The target is thymidylate synthase from an unclassified Sphingomonas. The site considered here is a largely helical surface bordered by strands and loops, and the binder is an antibody Fv.

Target sequence: MAKRTIKAVTSPTSPIYRRQPNVLSAVVNDELVMMSVQTGRYFNLNMVGAHIWRLLDSPQSLDAMVAILTETYDAPEAAIRAEVLAFLTRLERQDMVSSIGDDAG

Starting design: VH: EVQLVQSGAEVKKPGASVKVSCKASGYTFTRSIMYWVRQAPGQGLEWIGEIHIYYDVKNFNEKFKSRATLTVDTSTSTAYLELSSLRSEDTAVYYCARGNNMDYWGQGTLVTVSS VL: DIQMTQSPSSLSASVGDRVTITCKASQNVFDDVAWFQQKPGKAPKGLIRSASILMSGVPSRFSGSGSGTDFTLTISSLQPEDFATYYCQQLLDNPLTFGQGTKVEIK

A model of the two together, with the target as the first chain:
Amino acid sequence: MAKRTIKAVTSPTSPIYRRQPNVLSAVVNDELVMMSVQTGRYFNLNMVGAHIWRLLDSPQSLDAMVAILTETYDAPEAAIRAEVLAFLTRLERQDMVSSIGDDAG
Amino acid sequence: EVQLVQSGAEVKKPGASVKVSCKASGYTFTRSIMYWVRQAPGQGLEWIGEIHIYYDVKNFNEKFKSRATLTVDTSTSTAYLELSSLRSEDTAVYYCARGNNMDYWGQGTLVTVSS
Amino acid sequence: DIQMTQSPSSLSASVGDRVTITCKASQNVFDDVAWFQQKPGKAPKGLIRSASILMSGVPSRFSGSGSGTDFTLTISSLQPEDFATYYCQQLLDNPLTFGQGTKVEIK
């Protein structure tokens, strides 16, 4: 059995996204509103963003979320992937999600 | 410590291409966004584009999309910006920057385009 | 495109002064704003993320505030090493855009 060298033995090959703790959410005027308890910042989600947030009720890879969303929305997989990644990046900037497997945080 | 070390200054003629390198160290290269930003002499900062390295997903400022190419070499932890069809107005210092909020920047690469 | 407009374009101040720089976005950017410092001949350095959160290693005399369209960078007690140009940036939407810069000169 060939042994492979991995850059970090504690990191998976695919990033896993998870909600950060202390993020509150509620529906206000048919929109999902999130608030970071740490920063007090608010973030409103459209329907697709709210769907992604619900998928993050458990840790998820990008590929897993895209697979689910491709079954729901009539759009090319590449377009869905790009939009989900952009949304997750925005949530990471707001400290509302993180990706597991990067020790630098 | 996080470091971004860029290639040296370049002098090009109009119509040529330039390829600027950015070698990263001190963090997990593939798990961080790499941005490219330029600054013309005496001017402000202008975002060119970004690459999400693990997924190989690229986003461009539309102004540069037809002429800019973003690539990486994960074996050397090096990102590249190639800009083609150079014009005199492309004379600028080109920077790489990493992380969701551009928290670390390379030293810059001066590209001079002149006849 | 979201335009970021800084004021003033430049200012002169003495060591110890409180300095305030403003940045106005042409549309709501929530708190997706960062601030950078650039000294002559050097790369920019990150100061503030998410409108108000200090980046690692930044002195506590720097602070950021604001949300929506109006943002402020404050230096509570100007030091000689704070001579630089300061830029705001929105990170909400493509193209990511910077303010035109504010040059701070020490008297």

All structures and outcomes are computed rather than measured, so every effect on binding is a prediction. Numbering is sequential along each chain; binder residues are marked heavy or light, and unmarked residues belong to the target.

Round 1 mutates heavy asparagine 100 to leucine in CDR-H3, where the asparagine only grazes the target's Thr89, Glu92 and Arg93. Given this mutation, the model expects improved binding, and the variant becomes the reference, the design on which further mutations are made. The leucine rests against Glu92 and Arg93, its backbone hydrogen-bonding to the latter, while light Asp32 trades a hydrogen bond to Gln94 for a salt bridge to Arg93. Leucine probably suits the aliphatic stems of these charged helix residues.

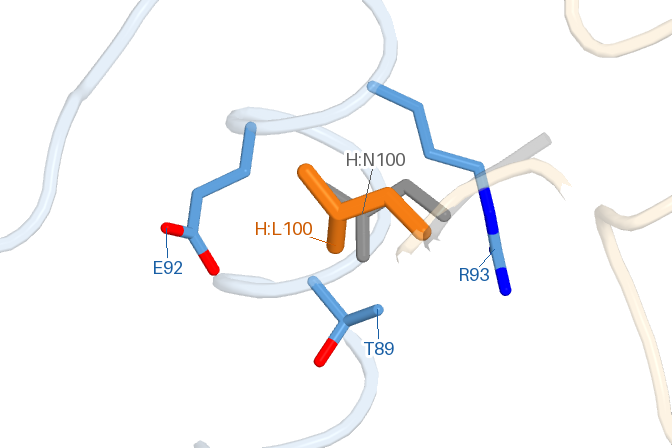
Heavy asparagine 100 (gray) to leucine (orange), with target Thr89, Glu92 and Arg93 (blue). These views use one predicted model apiece and draw its polar contacts as dashes; only those that persist from model to model count as bonds in the text.

Round 2 changes heavy glycine 26 to alanine and heavy tyrosine 27 to glycine in CDR-H1. The glycine brushes Ala104, and the tyrosine lies against it. The modelled interaction roughly matches that of the reference, which stays. Neither new residue holds a contact, and several interactions elsewhere rearrange or lapse, so the Ala104 contact appears dispensable.

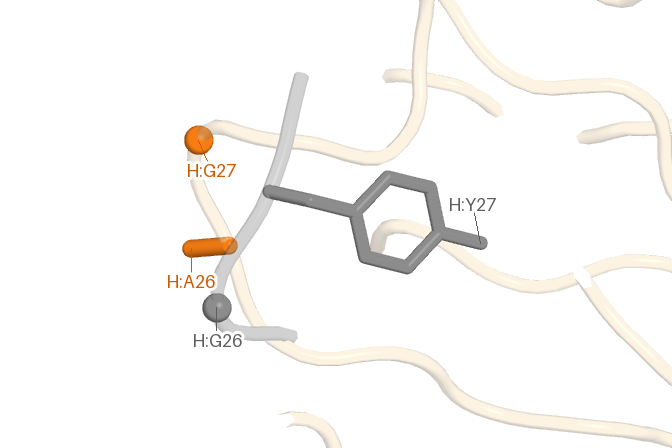
Heavy glycine 26 to alanine and tyrosine 27 to glycine, with the old binder laid onto the new pose.

Round 3 takes light leucine 92 to alanine, shortening a CDR-L3 side chain that leans on Arg90. Predicted affinity stays about the same, and the leucine is retained. Alanine hardly reaches Arg90, while heavy Val57 gains contact with Arg81, suggesting that the lost packing is minor or compensated.

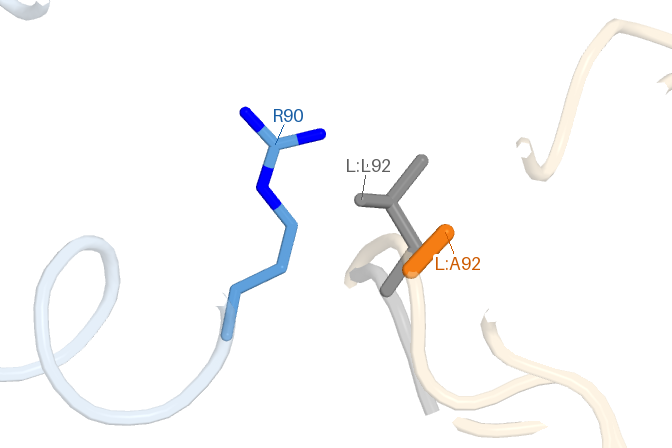
Light leucine 92 to alanine, beside target Arg90.

Round 4 pairs light leucine 91 to tryptophan with light leucine 92 to tyrosine. The first leucine contacts Arg93 through packing and a backbone hydrogen bond; the second meets Arg90. Compared with the reference, the pair produces far looser predicted binding and is discarded. No reliable pose emerges. Two large rings may crowd the helix, though neither can be blamed individually.

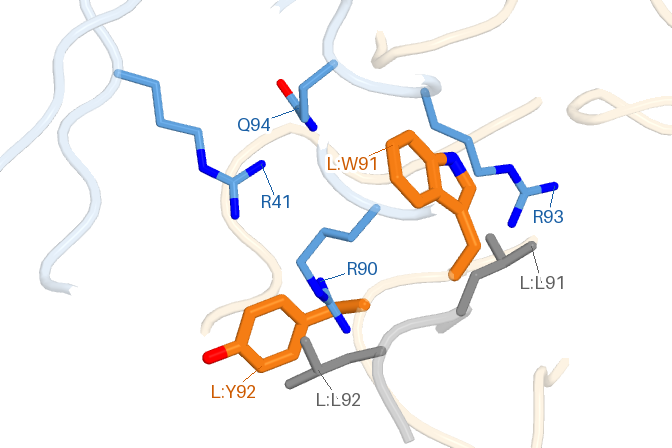
Light leucine 91 to tryptophan and leucine 92 to tyrosine, with target Arg41, Arg90, Arg93 and Gln94.

Round 5 mutates heavy tyrosine 35 to aspartate and heavy tyrosine 55 to asparagine. The former hydrogen-bonds to Arg93, and the latter, in CDR-H2, sits against Pro15, Leu62 and Leu85. With both in place, the binder is predicted to fall far below the reference, and it cannot be positioned with confidence. The shorter side chains may fail to reach their partners, but their effects are not separated.

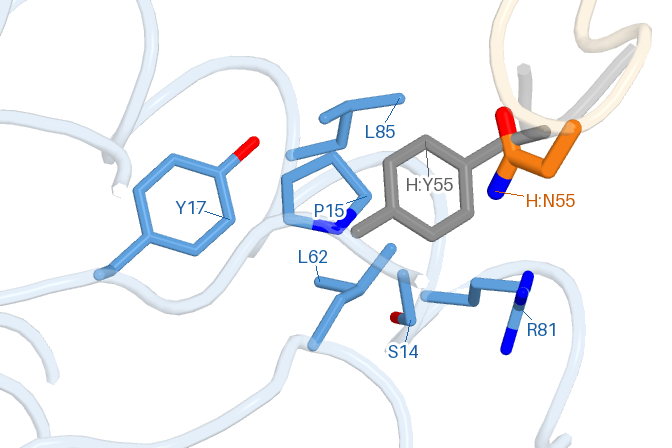
Heavy tyrosine 55 to asparagine, laid onto the earlier pose, with target Pro15, Tyr17, Leu62 and Leu85.

Round 6 changes heavy tyrosine 54 to glycine and light arginine 49 to glycine. The tyrosine covers the loop from Thr13 to Pro15 and hydrogen-bonds to the Ser14 backbone; the arginine, a framework residue, bonds to the Arg93 backbone and forms a salt bridge with Asp95. The model expects greatly diminished binding and offers no dependable pose. Removing both side chains plausibly releases separate anchors, and both original residues are kept.

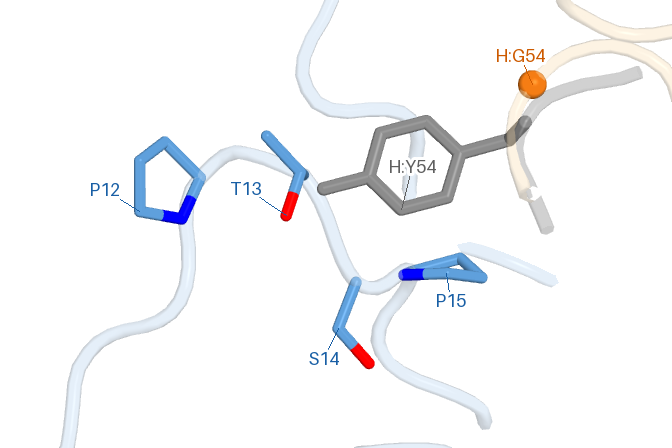
Heavy tyrosine 54 to glycine, with target Pro12, Thr13, Ser14 and Pro15.

Round 7 takes heavy tyrosine 55 to aspartate, replacing the ring that meets Pro15, Leu62 and Leu85. The computed interaction is far weaker than that of the reference. Without a trustworthy pose the cause is uncertain, but burying a carboxylate on this hydrophobic patch would be costly.

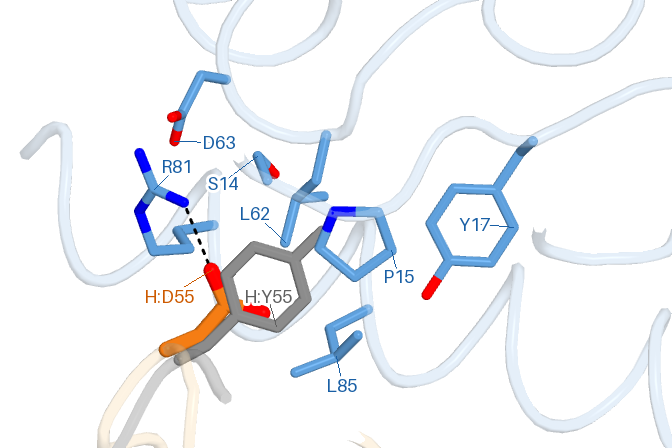
Heavy tyrosine 55 to aspartate, with target Pro15, Leu62, Asp63 and Leu85.

Round 8 mutates heavy tyrosine 55 to histidine on the same patch. Predicted affinity goes up, and this variant becomes the reference. Histidine preserves the contacts with Pro15, Leu62 and Leu85 and adds a hydrogen bond to Tyr17. Its compact ring seems to supply both a packing surface and a well-placed polar atom.

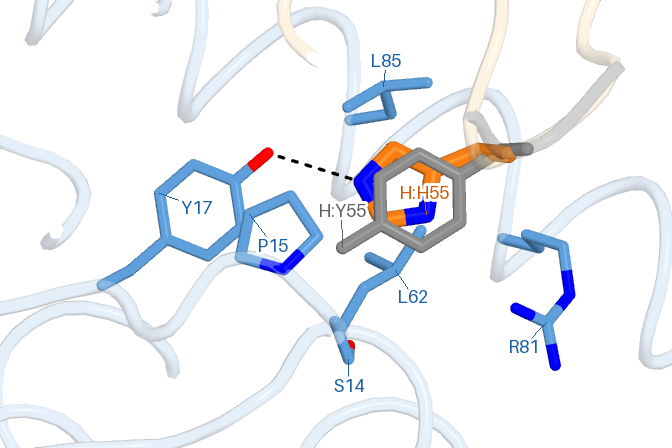
Heavy tyrosine 55 to histidine, with target Pro15, Tyr17, Leu62 and Leu85.

Round 9 changes heavy histidine 55 to phenylalanine, exchanging the ring bonded to Tyr17 for a nonpolar one. This produces looser predicted binding than the reference, so histidine stays. Phenylalanine covers the same patch and also reaches Arg81, but loses the hydrogen bond, which apparently matters more than the extra packing.

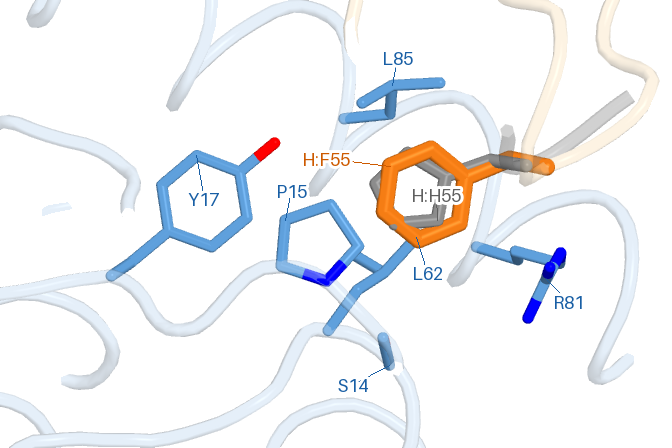
Heavy histidine 55 to phenylalanine, with target Pro15, Tyr17, Leu62, Arg81 and Leu85.

Round 10 combines heavy serine 32 to methionine with heavy histidine 55 to methionine. The serine has no stable contact, whereas the histidine engages Tyr17 and the hydrophobic patch. With these in place, the binder is expected to underperform the reference by a wide margin, and its pose is unresolved. Loss of the polar ring, added bulk in CDR-H1, or both could be responsible.

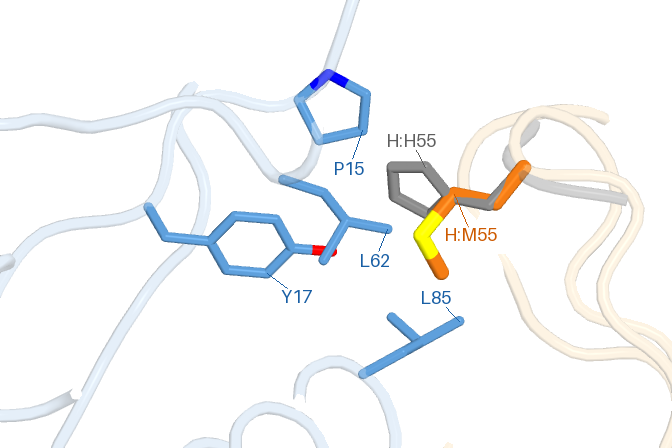
Heavy histidine 55 to methionine, laid onto the earlier pose, with target Pro15, Tyr17, Leu62 and Leu85.

Round 11 mutates light phenylalanine 30 to asparagine in CDR-L1 and light asparagine 94 to tyrosine in CDR-L3. Neither original residue touches the target consistently. The model expects improved binding, and both mutations enter the reference. Light Asn30 makes no lasting contact, and light Tyr94 only skims Ala86. Elsewhere, heavy Tyr54 gains Pro12, heavy Arg31 loses its bond to the Ile100 backbone, and light Leu92 eases off Arg90. These contacts do not clearly explain the gain.

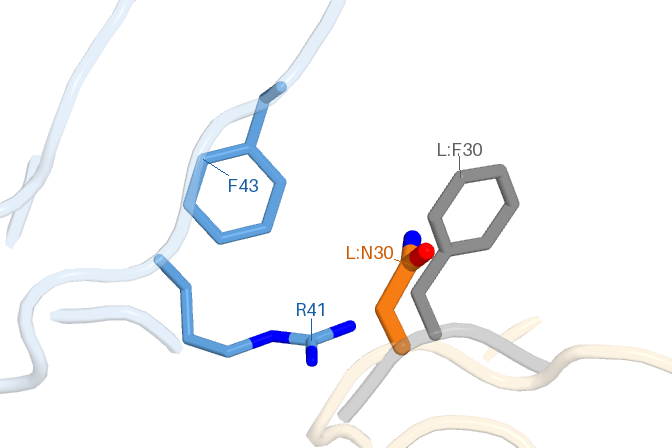
Light phenylalanine 30 to asparagine, with target Arg41 and Phe43.

Round 12 takes light serine 52 to aspartate, at a CDR-L2 position with no persistent contact in the reference. The modelled interaction is about as strong as before, and serine remains. Aspartate forms a salt bridge with Arg41, perhaps adding little because light Asp31 already pairs with that residue.

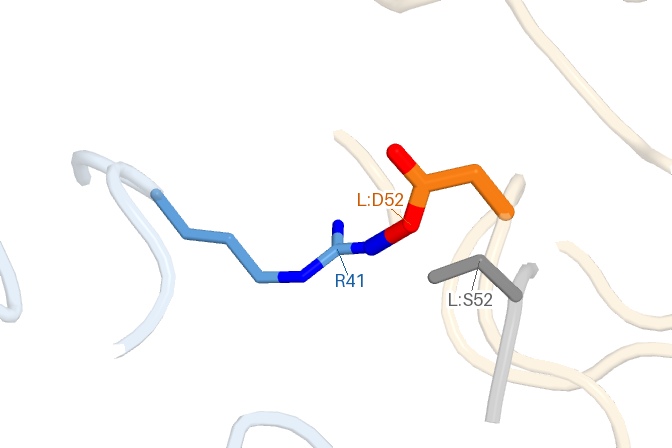
Light serine 52 to aspartate, beside target Arg41.

Round 13 again changes light leucine 92 to alanine, with the leucine now only brushing Arg90. Predicted affinity is essentially unchanged, as is the reference. Alanine keeps the faint contact, and heavy Arg31 gains a hydrogen bond to Thr13. As in round 3, the leucine side chain seems to contribute little.

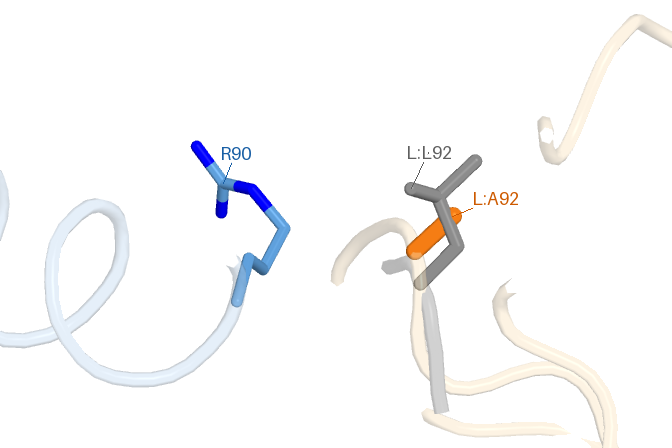
Light leucine 92 to alanine, beside target Arg90.

Round 14 mutates heavy asparagine 101 to aspartate in CDR-H3, where the asparagine just reaches Arg93. This produces roughly equivalent predicted binding and is not adopted. Aspartate lies more fully against Arg93 but forms no salt bridge, which may explain why the complementary charge brings no clear benefit.

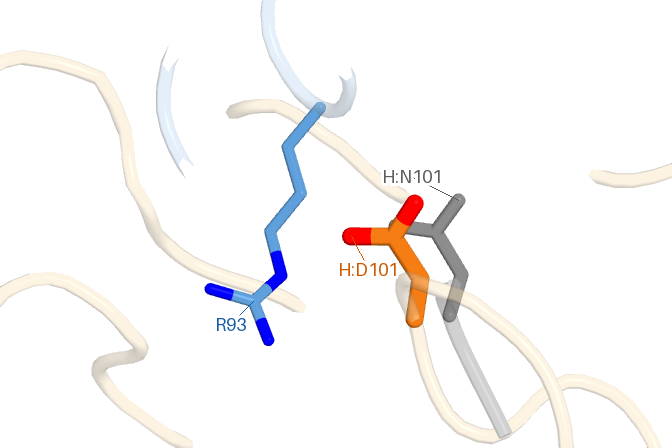
Heavy asparagine 101 to aspartate, beside target Arg93.

Round 15 pairs heavy arginine 31 to glutamate with light aspartate 32 to alanine. The arginine rests on Pro15 and bonds to the Ser99 backbone, while the aspartate hydrogen-bonds to Gln94. With both in place, the binder is predicted to perform far worse than the reference. The pose shifts, leaving the glutamate only glancing contacts with Pro12, Thr13, Gly101 and Asp102, and the alanine with Arg93. Heavy Glu50 and light Asn30 gain polar partners, but heavy Tyr54, His55 and Val57 each lose some packing. Charge reversal near an acidic loop may contribute, although neither mutation is tested alone.

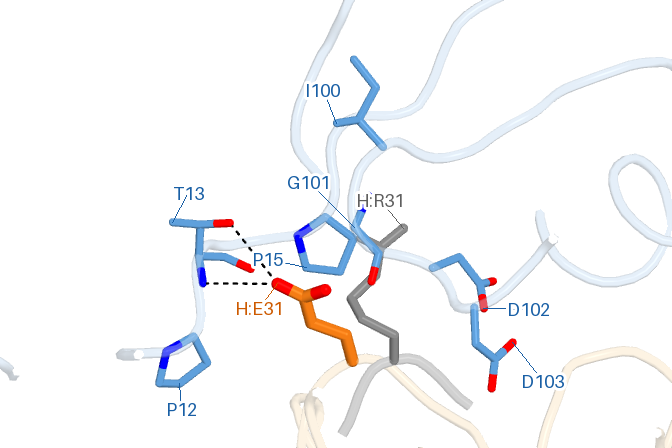
Heavy arginine 31 to glutamate, with target Pro12, Thr13, Pro15, Gly101 and Asp102.

Round 16 changes heavy threonine 30 to isoleucine, where CDR-H1 meets Pro12. The model expects largely unaltered binding, and threonine is retained. Isoleucine contacts the same proline, so greater hydrophobicity appears to offer little here.

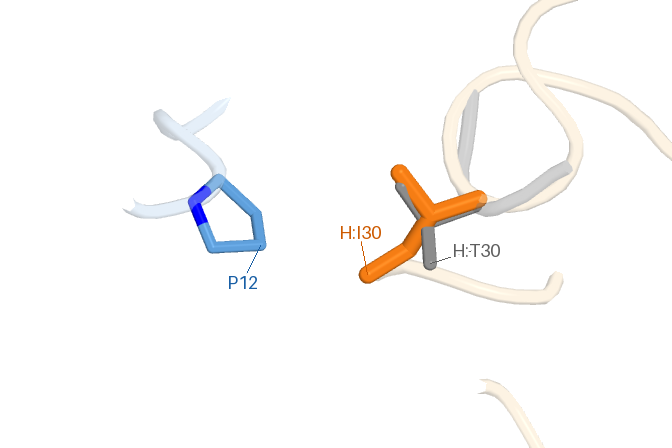
Heavy threonine 30 to isoleucine, beside target Pro12.

The best design overall is the reference from round 11, carrying heavy Leu100 and His55 with light Asn30 and Tyr94. Its predicted binding is far better than that of the starting design, and its interface is modelled with moderate confidence.

Final design: VH: EVQLVQSGAEVKKPGASVKVSCKASGYTFTRSIMYWVRQAPGQGLEWIGEIHIYHDVKNFNEKFKSRATLTVDTSTSTAYLELSSLRSEDTAVYYCARGLNMDYWGQGTLVTVSS VL: DIQMTQSPSSLSASVGDRVTITCKASQNVNDDVAWFQQKPGKAPKGLIRSASILMSGVPSRFSGSGSGTDFTLTISSLQPEDFATYYCQQLLDYPLTFGQGTKVEIK

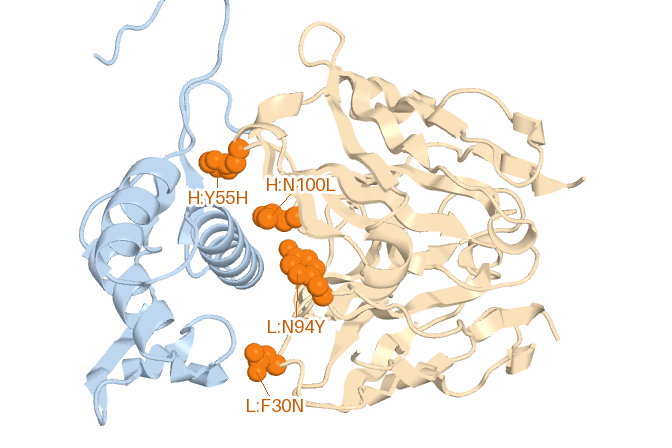
The final complex, with the target pale blue, the binder pale orange and side chains that differ from the start as orange spheres.

The predictions favor a binder that surrounds the target's Arg93, using leucines at heavy 100 and light 91, hydrogen bonds from heavy Tyr35 and light Ser50, and light Arg49 reaching on to Asp95. At the patch formed by Pro15, Leu62 and Leu85, they favor a ring at heavy 55 that can also bond to Tyr17, with histidine the best of those tried. Heavy Tyr54 and Arg31 cover the neighboring loop, while light Asp31 and Asp32 supply acidic partners for Arg41 and Gln94, although their individual contributions are not isolated. Light Asn30 and Tyr94 are supported only as a pair.

Extra charge or hydrophobicity at light 52, heavy 101 or heavy 30 brings no clear predicted gain. The predictions argue against aspartate at heavy 55, paired bulky aromatics at light 91 and 92, and combined mutations that strip or reverse the charge of the side chains holding the Pro15 loop and the Arg93 region.